Designing a nanobody against a PRC-barrel domain protein

The surface this nanobody covers, on a PRC-barrel domain-containing protein from an Actinomycetes bacterium, mixes nonpolar strand residues with charged and nonpolar residues from nearby loops and helices. All structures and binding outcomes here come from a predictive model and were not measured.

Target sequence: MRSRPATELLRLPVRLRGIRLGRPIDLLLDPVEWRALGFVVHCGDEGSRFLVFAAADLLEDAIDVSSVLLLLEDVGFYRDRSRSLRDLLGDELRDLLVGPDGSIEALVVERDGVVQRIDPTGVPVEPEHVSTA

Starting nanobody, numbered sequentially along the chain: QVQLQESGGGLVQAGGSLRLSCAASGSFFLLYSMGWYRQAPGKEREFVAAILRNGGTDYADSVKGRFTISRDNAKNTVYLQMNSLKPEDTAVYYCAVIYLSPSDAAYWGQGTQVTVSS

Predicted structure:
Amino acid sequence: MRSRPATELLRLPVRLRGIRLGRPIDLLLDPVEWRALGFVVHCGDEGSRFLVFAAADLLEDAIDVSSVLLLLEDVGFYRDRSRSLRDLLGDELRDLLVGPDGSIEALVVERDGVVQRIDPTGVPVEPEHVSTA
Amino acid sequence: QVQLQESGGGLVQAGGSLRLSCAASGSFFLLYSMGWYRQAPGKEREFVAAILRNGGTDYADSVKGRFTISRDNAKNTVYLQMNSLKPEDTAVYYCAVIYLSPSDAAYWGQGTQVTVSS
Repeated sequence: MRSRPATELLRLPVRLRGIRLGRPIDLLLDPVEWRALGFVVHCGDEGSRFLVFAAADLLEDAIDVSSVLLLLEDVGFYRDRSRSLRDLLGDELRDLLVGPDGSIEALVVERDGVVQRIDPTGVPVEPEHVSTA
Repeated sequence: QVQLQESGGGLVQAGGSLRLSCAASGSFFLLYSMGWYRQAPGKEREFVAAILRNGGTDYADSVKGRFTISRDNAKNTVYLQMNSLKPEDTAVYYCAVIYLSPSDAAYWGQGTQVTVSS
């Protein structure tokens, strides 16, 4: 399983047996080890829930869960112990590459109009071109 | 893991200036908030200054207006510009990663000695 841009993961529906339960609106990160802790999932009228990253089955077109019980109610508990991807992204930091185990494998940064991928040592691997969505 | 190396310390007369540097390696520097701390002989290590990853800064009351913290994310480096130095600023200065608050710091460097003579 390849690493994936965190912003790509946030565009996937969260599903149970093919039924959409919600959409991820944020990815929460462990500030000590910088690993994905899980997703904040917006579930319509029921509000937001937290889905632990290890409990999510990351498919090409969806984030699958095996039970609604994996969508935890106390999002604030997890936010207080983490860093928000939404807060981290900005003018310089454009994205993170997230491995299948939740590890952060690279940063995607933009400096002087040039998009670069930076590995854990901080050394750019290769430039990336900015594209319009 | 993050590895931090401080430099720029030395002996300076009161009223003088020094600029400390903290080089980071082995980590995603851009993701961290960073801080400077100091420890004088016989005293506990104390907070000096912090710079958040978004650029926000905070200072101990004793150095506010005299010290300036800054960062260069492209060079993985944090700086502490120390002006109007006083003998009371004499200490070993340490750089550290700040997790959630300035009291929650780790990955300490080995420190750099600053000595301010009167």

At the start, the binder's CDR1 loop sets F28, L30, L31 and Y32 against a patch that includes target W34, L93 and L107. R53 in CDR2 meets target L88, while Y99 and L100 in CDR3 touch target V32 and P31. Each round edits the parent, the best nanobody so far, and is compared with it.

What happens with L30R+Y99R, placing arginine in CDR1 and CDR3? Computed binding goes down sharply. In the parent, L30 rests on target E92 and L93, and Y99 on target V32, but the variant cannot be placed reliably. Charge may suit these positions poorly, though the edits cannot be judged separately.

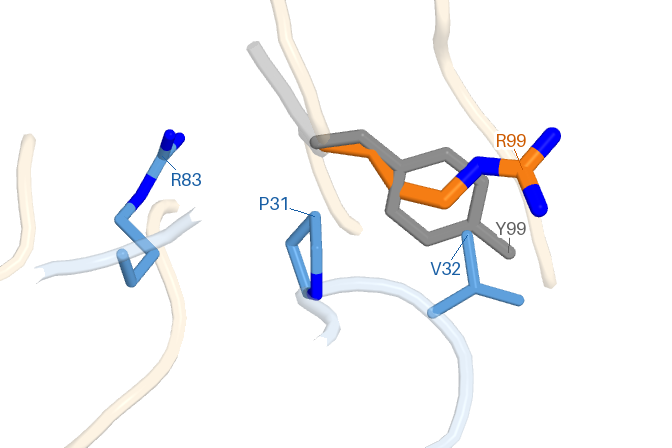
Y99R overlaid on the parent's pose near target P31, V32 and R83, with the old side chain gray, the new one orange and target residues blue. Dashes in these pictures mark polar contacts in a single prediction; a bond that most other predictions lack is treated as absent in the text.

How does L30N fare alone? It is predicted to be very harmful. Leucine's contacts with target E92 and L93 give way to an uncertain binding position. Asparagine is similar in size but polar, which suggests that this position depends on nonpolar packing.

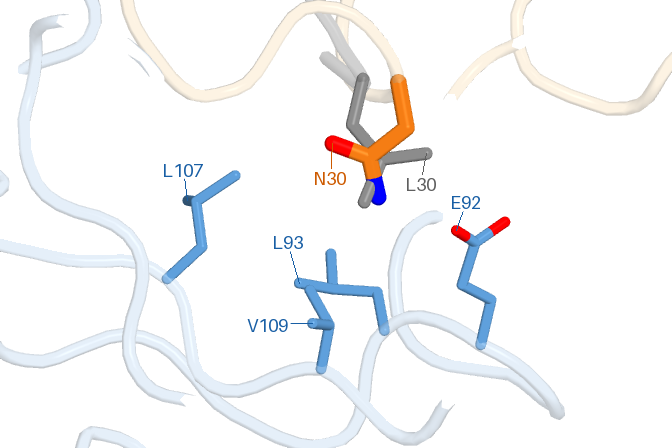
L30N overlaid on the parent's pose, near target E92, L93, L107 and V109.

What about R53N in CDR2? Computed binding goes up greatly, and this becomes the parent. Asparagine gives up arginine's packing against target L88, keeps the hydrogen bond to its backbone and adds one to target R83. A short neutral amide probably sits more easily beside that positive residue. Elsewhere, binder S27, L30 and N73 gain contacts with target T121, V109 and E92, respectively.

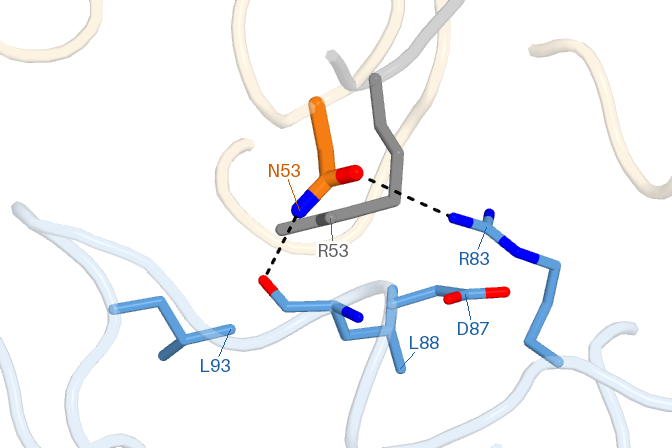
R53N beside target R83, D87, L88 and L93.

What does a round with L31Y+P102S bring? The pair is predicted to be very harmful, leaving no dependable pose. Binder L31 nestles against target W34, L88 and L107, whereas P102 in CDR3 only grazes the target. Tyrosine may be too bulky, or losing proline may loosen the loop.

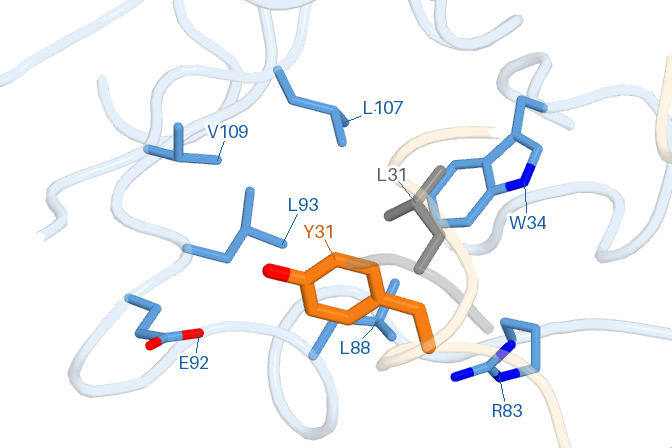
L31Y among target residues including W34, L88 and L107.

And L31I, which swaps leucine for its isomer? Computed binding goes down. Isoleucine still meets target W34 and L107 but misses L88, and binder F28 and N73 lose contact with target W34 and E92. Since size and greasiness hardly change, the site appears sensitive to where the side chain branches.

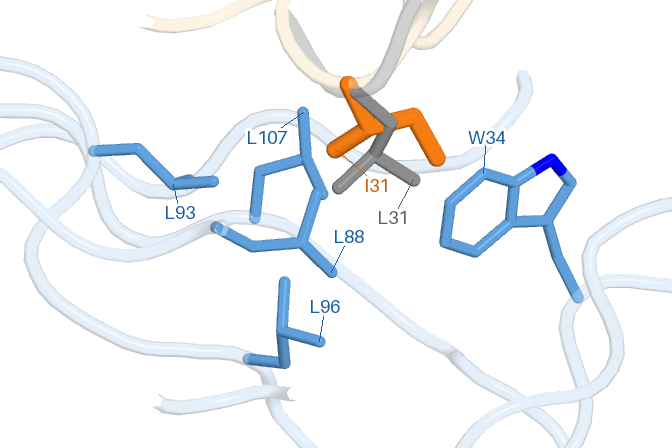
L31I with target W34, L88, L93, L96 and L107.

How do CDR2 and CDR3 respond to N54D+L100F? Computed binding falls a long way. Binder N54 brushes target D87, while aspartate makes no lasting contact, perhaps because like charges repel. Phenylalanine keeps leucine's contacts with target P31, R81 and S82 but loses R83. The nanobody also shifts, and its S27 stops bonding to target T121.

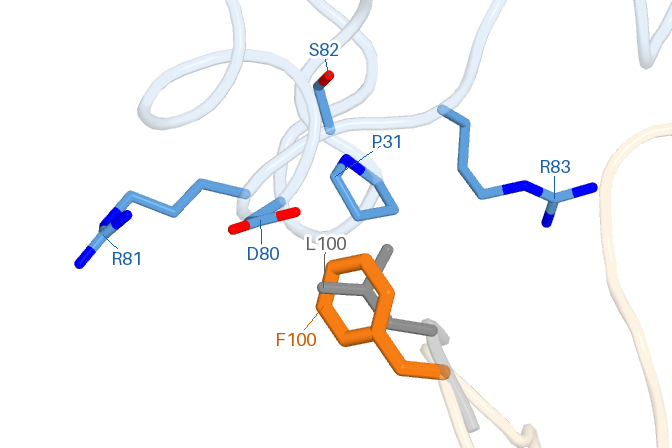
L100F beside target P31 and D80 through R83.

What follows from L30P+S33T+D104E? Together they are predicted to be very harmful, and no trustworthy pose emerges. In the parent, L30 lies against target E92 and V109, while S33 in CDR1 and D104 in CDR3 hardly reach the target. Proline's rigid backbone is a plausible cause, but this round does not isolate it.

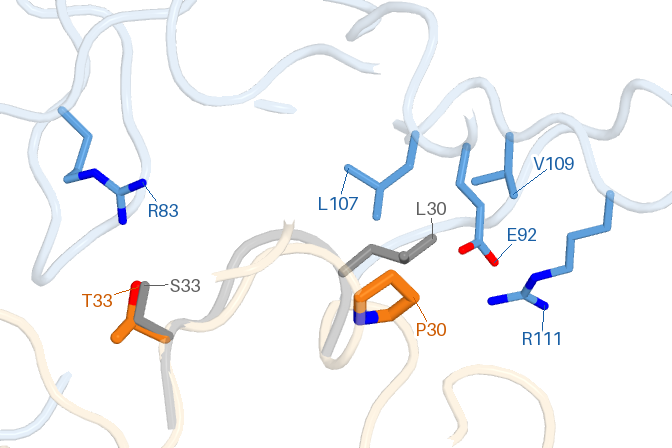
L30P+S33T overlaid on the parent's pose, near target residues including R83, E92 and V109.

What does reversing a CDR2 charge with D58K do? It is predicted to be harmless, with no real gain, so the parent stays. Neither side chain holds a contact with the target, which probably explains the indifference.

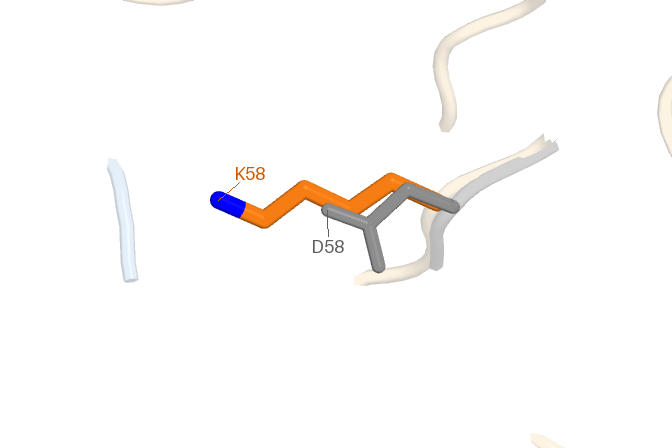
D58K, with no target residue near enough to draw.

How does N53H compare with the parent? Computed binding goes down. Histidine keeps the hydrogen bond to target R83 and leans on target D87 and L88, but bonds to the backbone of D87 instead of L88. Binder L31 gains a backbone bond to target R83, while binder N73 leaves target E92. These trades do not clearly explain the decline.

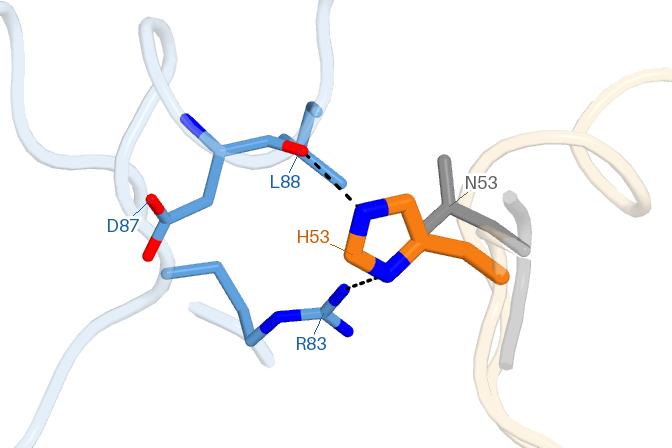
N53H beside target R83, D87 and L88.

What comes of S27G+Y32W in CDR1? The pair is predicted to be helpful and is carried forward. Serine's hydrogen bonds to the backbone of target D119 and T121 give way to a bond between the glycine and T121 backbones. Tryptophan, like tyrosine, lies against target W34. Its broader ring may cover that residue better, though either edit could be responsible.

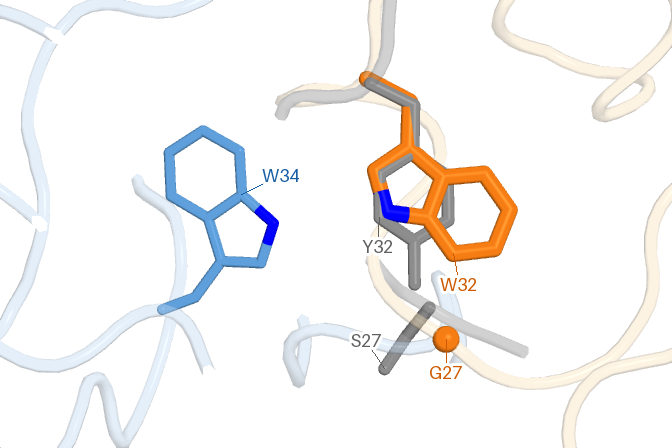
S27G+Y32W with target W34, the old binder overlaid on the new pose.

What is the effect of N53W? Computed binding drops steeply. Tryptophan presses against target R83, D87 and L88 but makes none of asparagine's hydrogen bonds, and binder L100 loses target S82 and R83. Bulk seems a poor substitute for well-placed polar groups here.

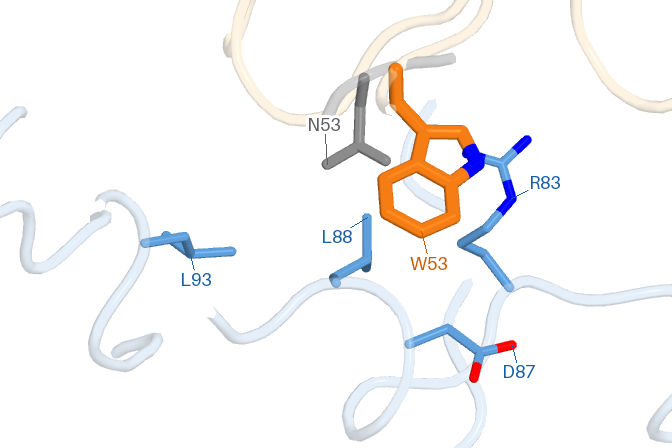
N53W beside target R83, D87, L88 and L93.

Where does G27W+Y99D+L100I lead? This round is predicted to be very harmful. The pose moves, and tryptophan trades glycine's bond to target T121 for packing against target I118, D119 and P120. In CDR3, aspartate loses target V32, and isoleucine loses target R81 and R83. The reduced CDR3 footprint may outweigh anything tryptophan adds.

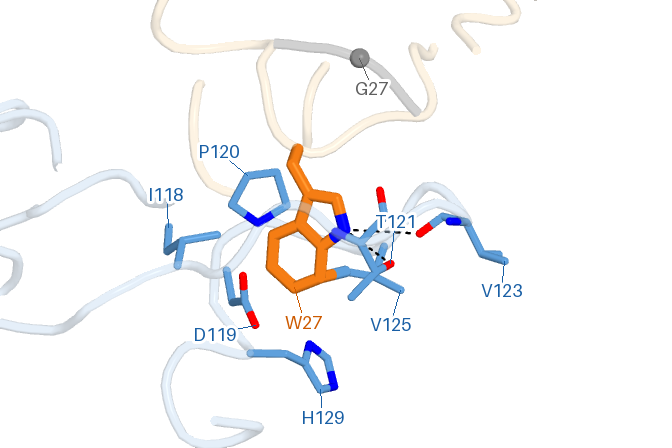
G27W near target I118 through T121, the old binder overlaid on the new pose.

How about G27Y+L30P+Y99V? Computed binding goes far down. Tyrosine only skims target T121, where glycine had a backbone bond. Position 30 moves from target L107 to E92, and valine keeps target P31 but exchanges V32 for P127. Binder N53 also loses its bond to target R83, so several causes are possible.

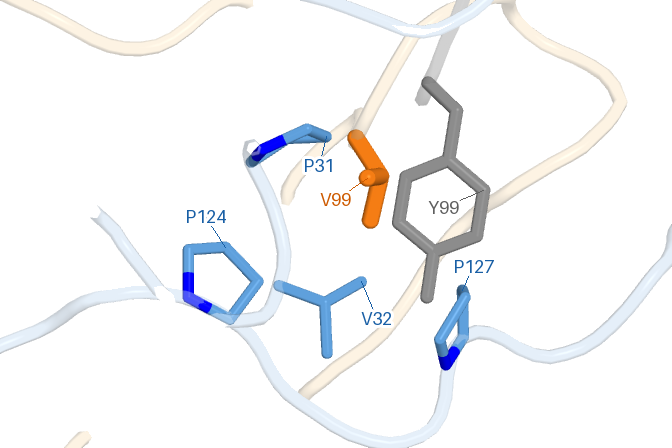
Y99V with target P31, V32, P124 and P127.

What if CDR3 takes Y99K+L100Y? The prediction is a large loss of binding. Lysine retains target V32 but not P31. Tyrosine touches target R81 and bonds to its backbone, yet gives up leucine's contacts with target P31, S82 and R83. The nanobody shifts and its N53 lets go of target L88, suggesting that a new hydrogen bond does not repay the disturbed fit.

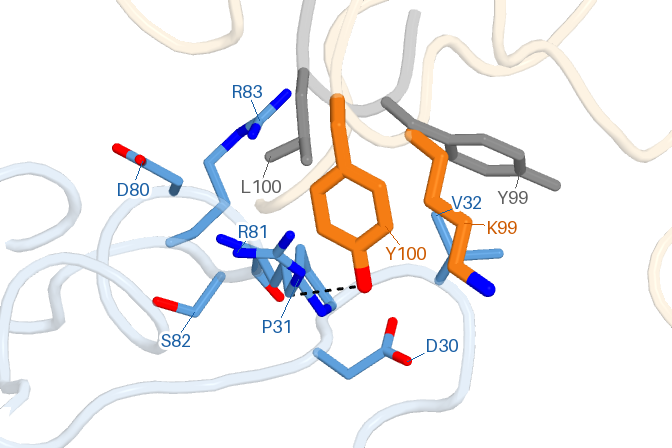
Y99K+L100Y near target D30 through V32 and D80 through R83.

And if CDR1 takes L31M+W32L? These edits are predicted to be very harmful. Methionine keeps target W34 and L107 and adds L96, but leucine at 32 scarcely reaches target W34, where tryptophan had rested. Lost aromatic packing is a likely cause, although methionine may share the blame.

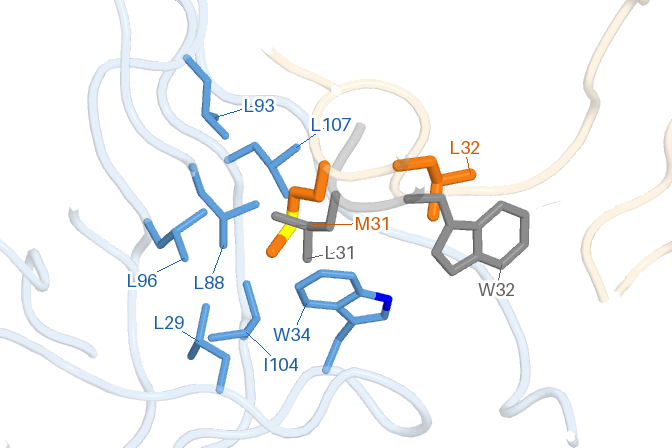
L31M+W32L among target residues including W34, L96 and L107.

What does G27S+F29L+M34F do in the same loop? Computed binding goes up, and the edits are kept. Serine rests on target P120 in place of glycine's bond to target T121. Binder F29 only brushed target P120, and neither L29 nor either residue at binder position 34 holds a contact. The pose shifts: binder F28 gains target I104, L107 and a backbone bond with P120, while binder Y99 loses target P31. The benefit may be indirect, through a reshaped CDR1, and no single edit can claim it.

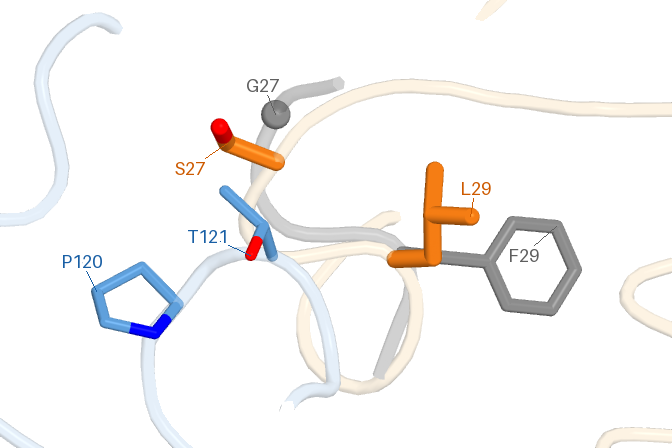
G27S+F29L near target P120 and T121.

That design is the best overall, with predicted binding far above the start and a confidently modelled interface. It carries F29L+Y32W+M34F+R53N, with position 27 back at serine.

Final sequence: QVQLQESGGGLVQAGGSLRLSCAASGSFLLLWSFGWYRQAPGKEREFVAAILNNGGTDYADSVKGRFTISRDNAKNTVYLQMNSLKPEDTAVYYCAVIYLSPSDAAYWGQGTQVTVSS

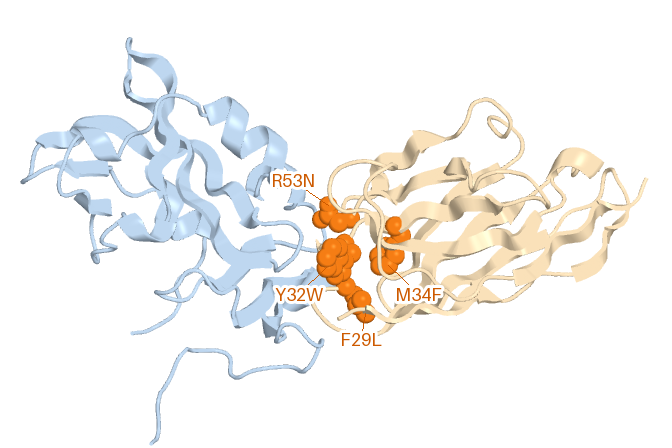
The final complex, with the target pale blue, the binder pale orange and side chains that differ from the start as orange spheres.

The predictions favor a binder whose CDR1 covers target W34 and L107 with nonpolar side chains: phenylalanine at 28, leucines at 30 and 31, and an aromatic ring, here tryptophan, at 32. At binder position 53 they favor asparagine, small, neutral and able to hydrogen-bond to target R83 and the L88 backbone. In CDR3 they favor keeping Y99 on target V32 and L100 between target P31 and R81 through R83, although these were only changed alongside other edits.

Binder position 27 accepts serine or glycine, and 58 tolerates a charge reversal. The predictions argue against a polar residue at 30, different branching at 31, and arginine or rings at 53. With less certainty, because the edits came in groups, they also discourage large rings at 27, proline at 30 and charge at 99.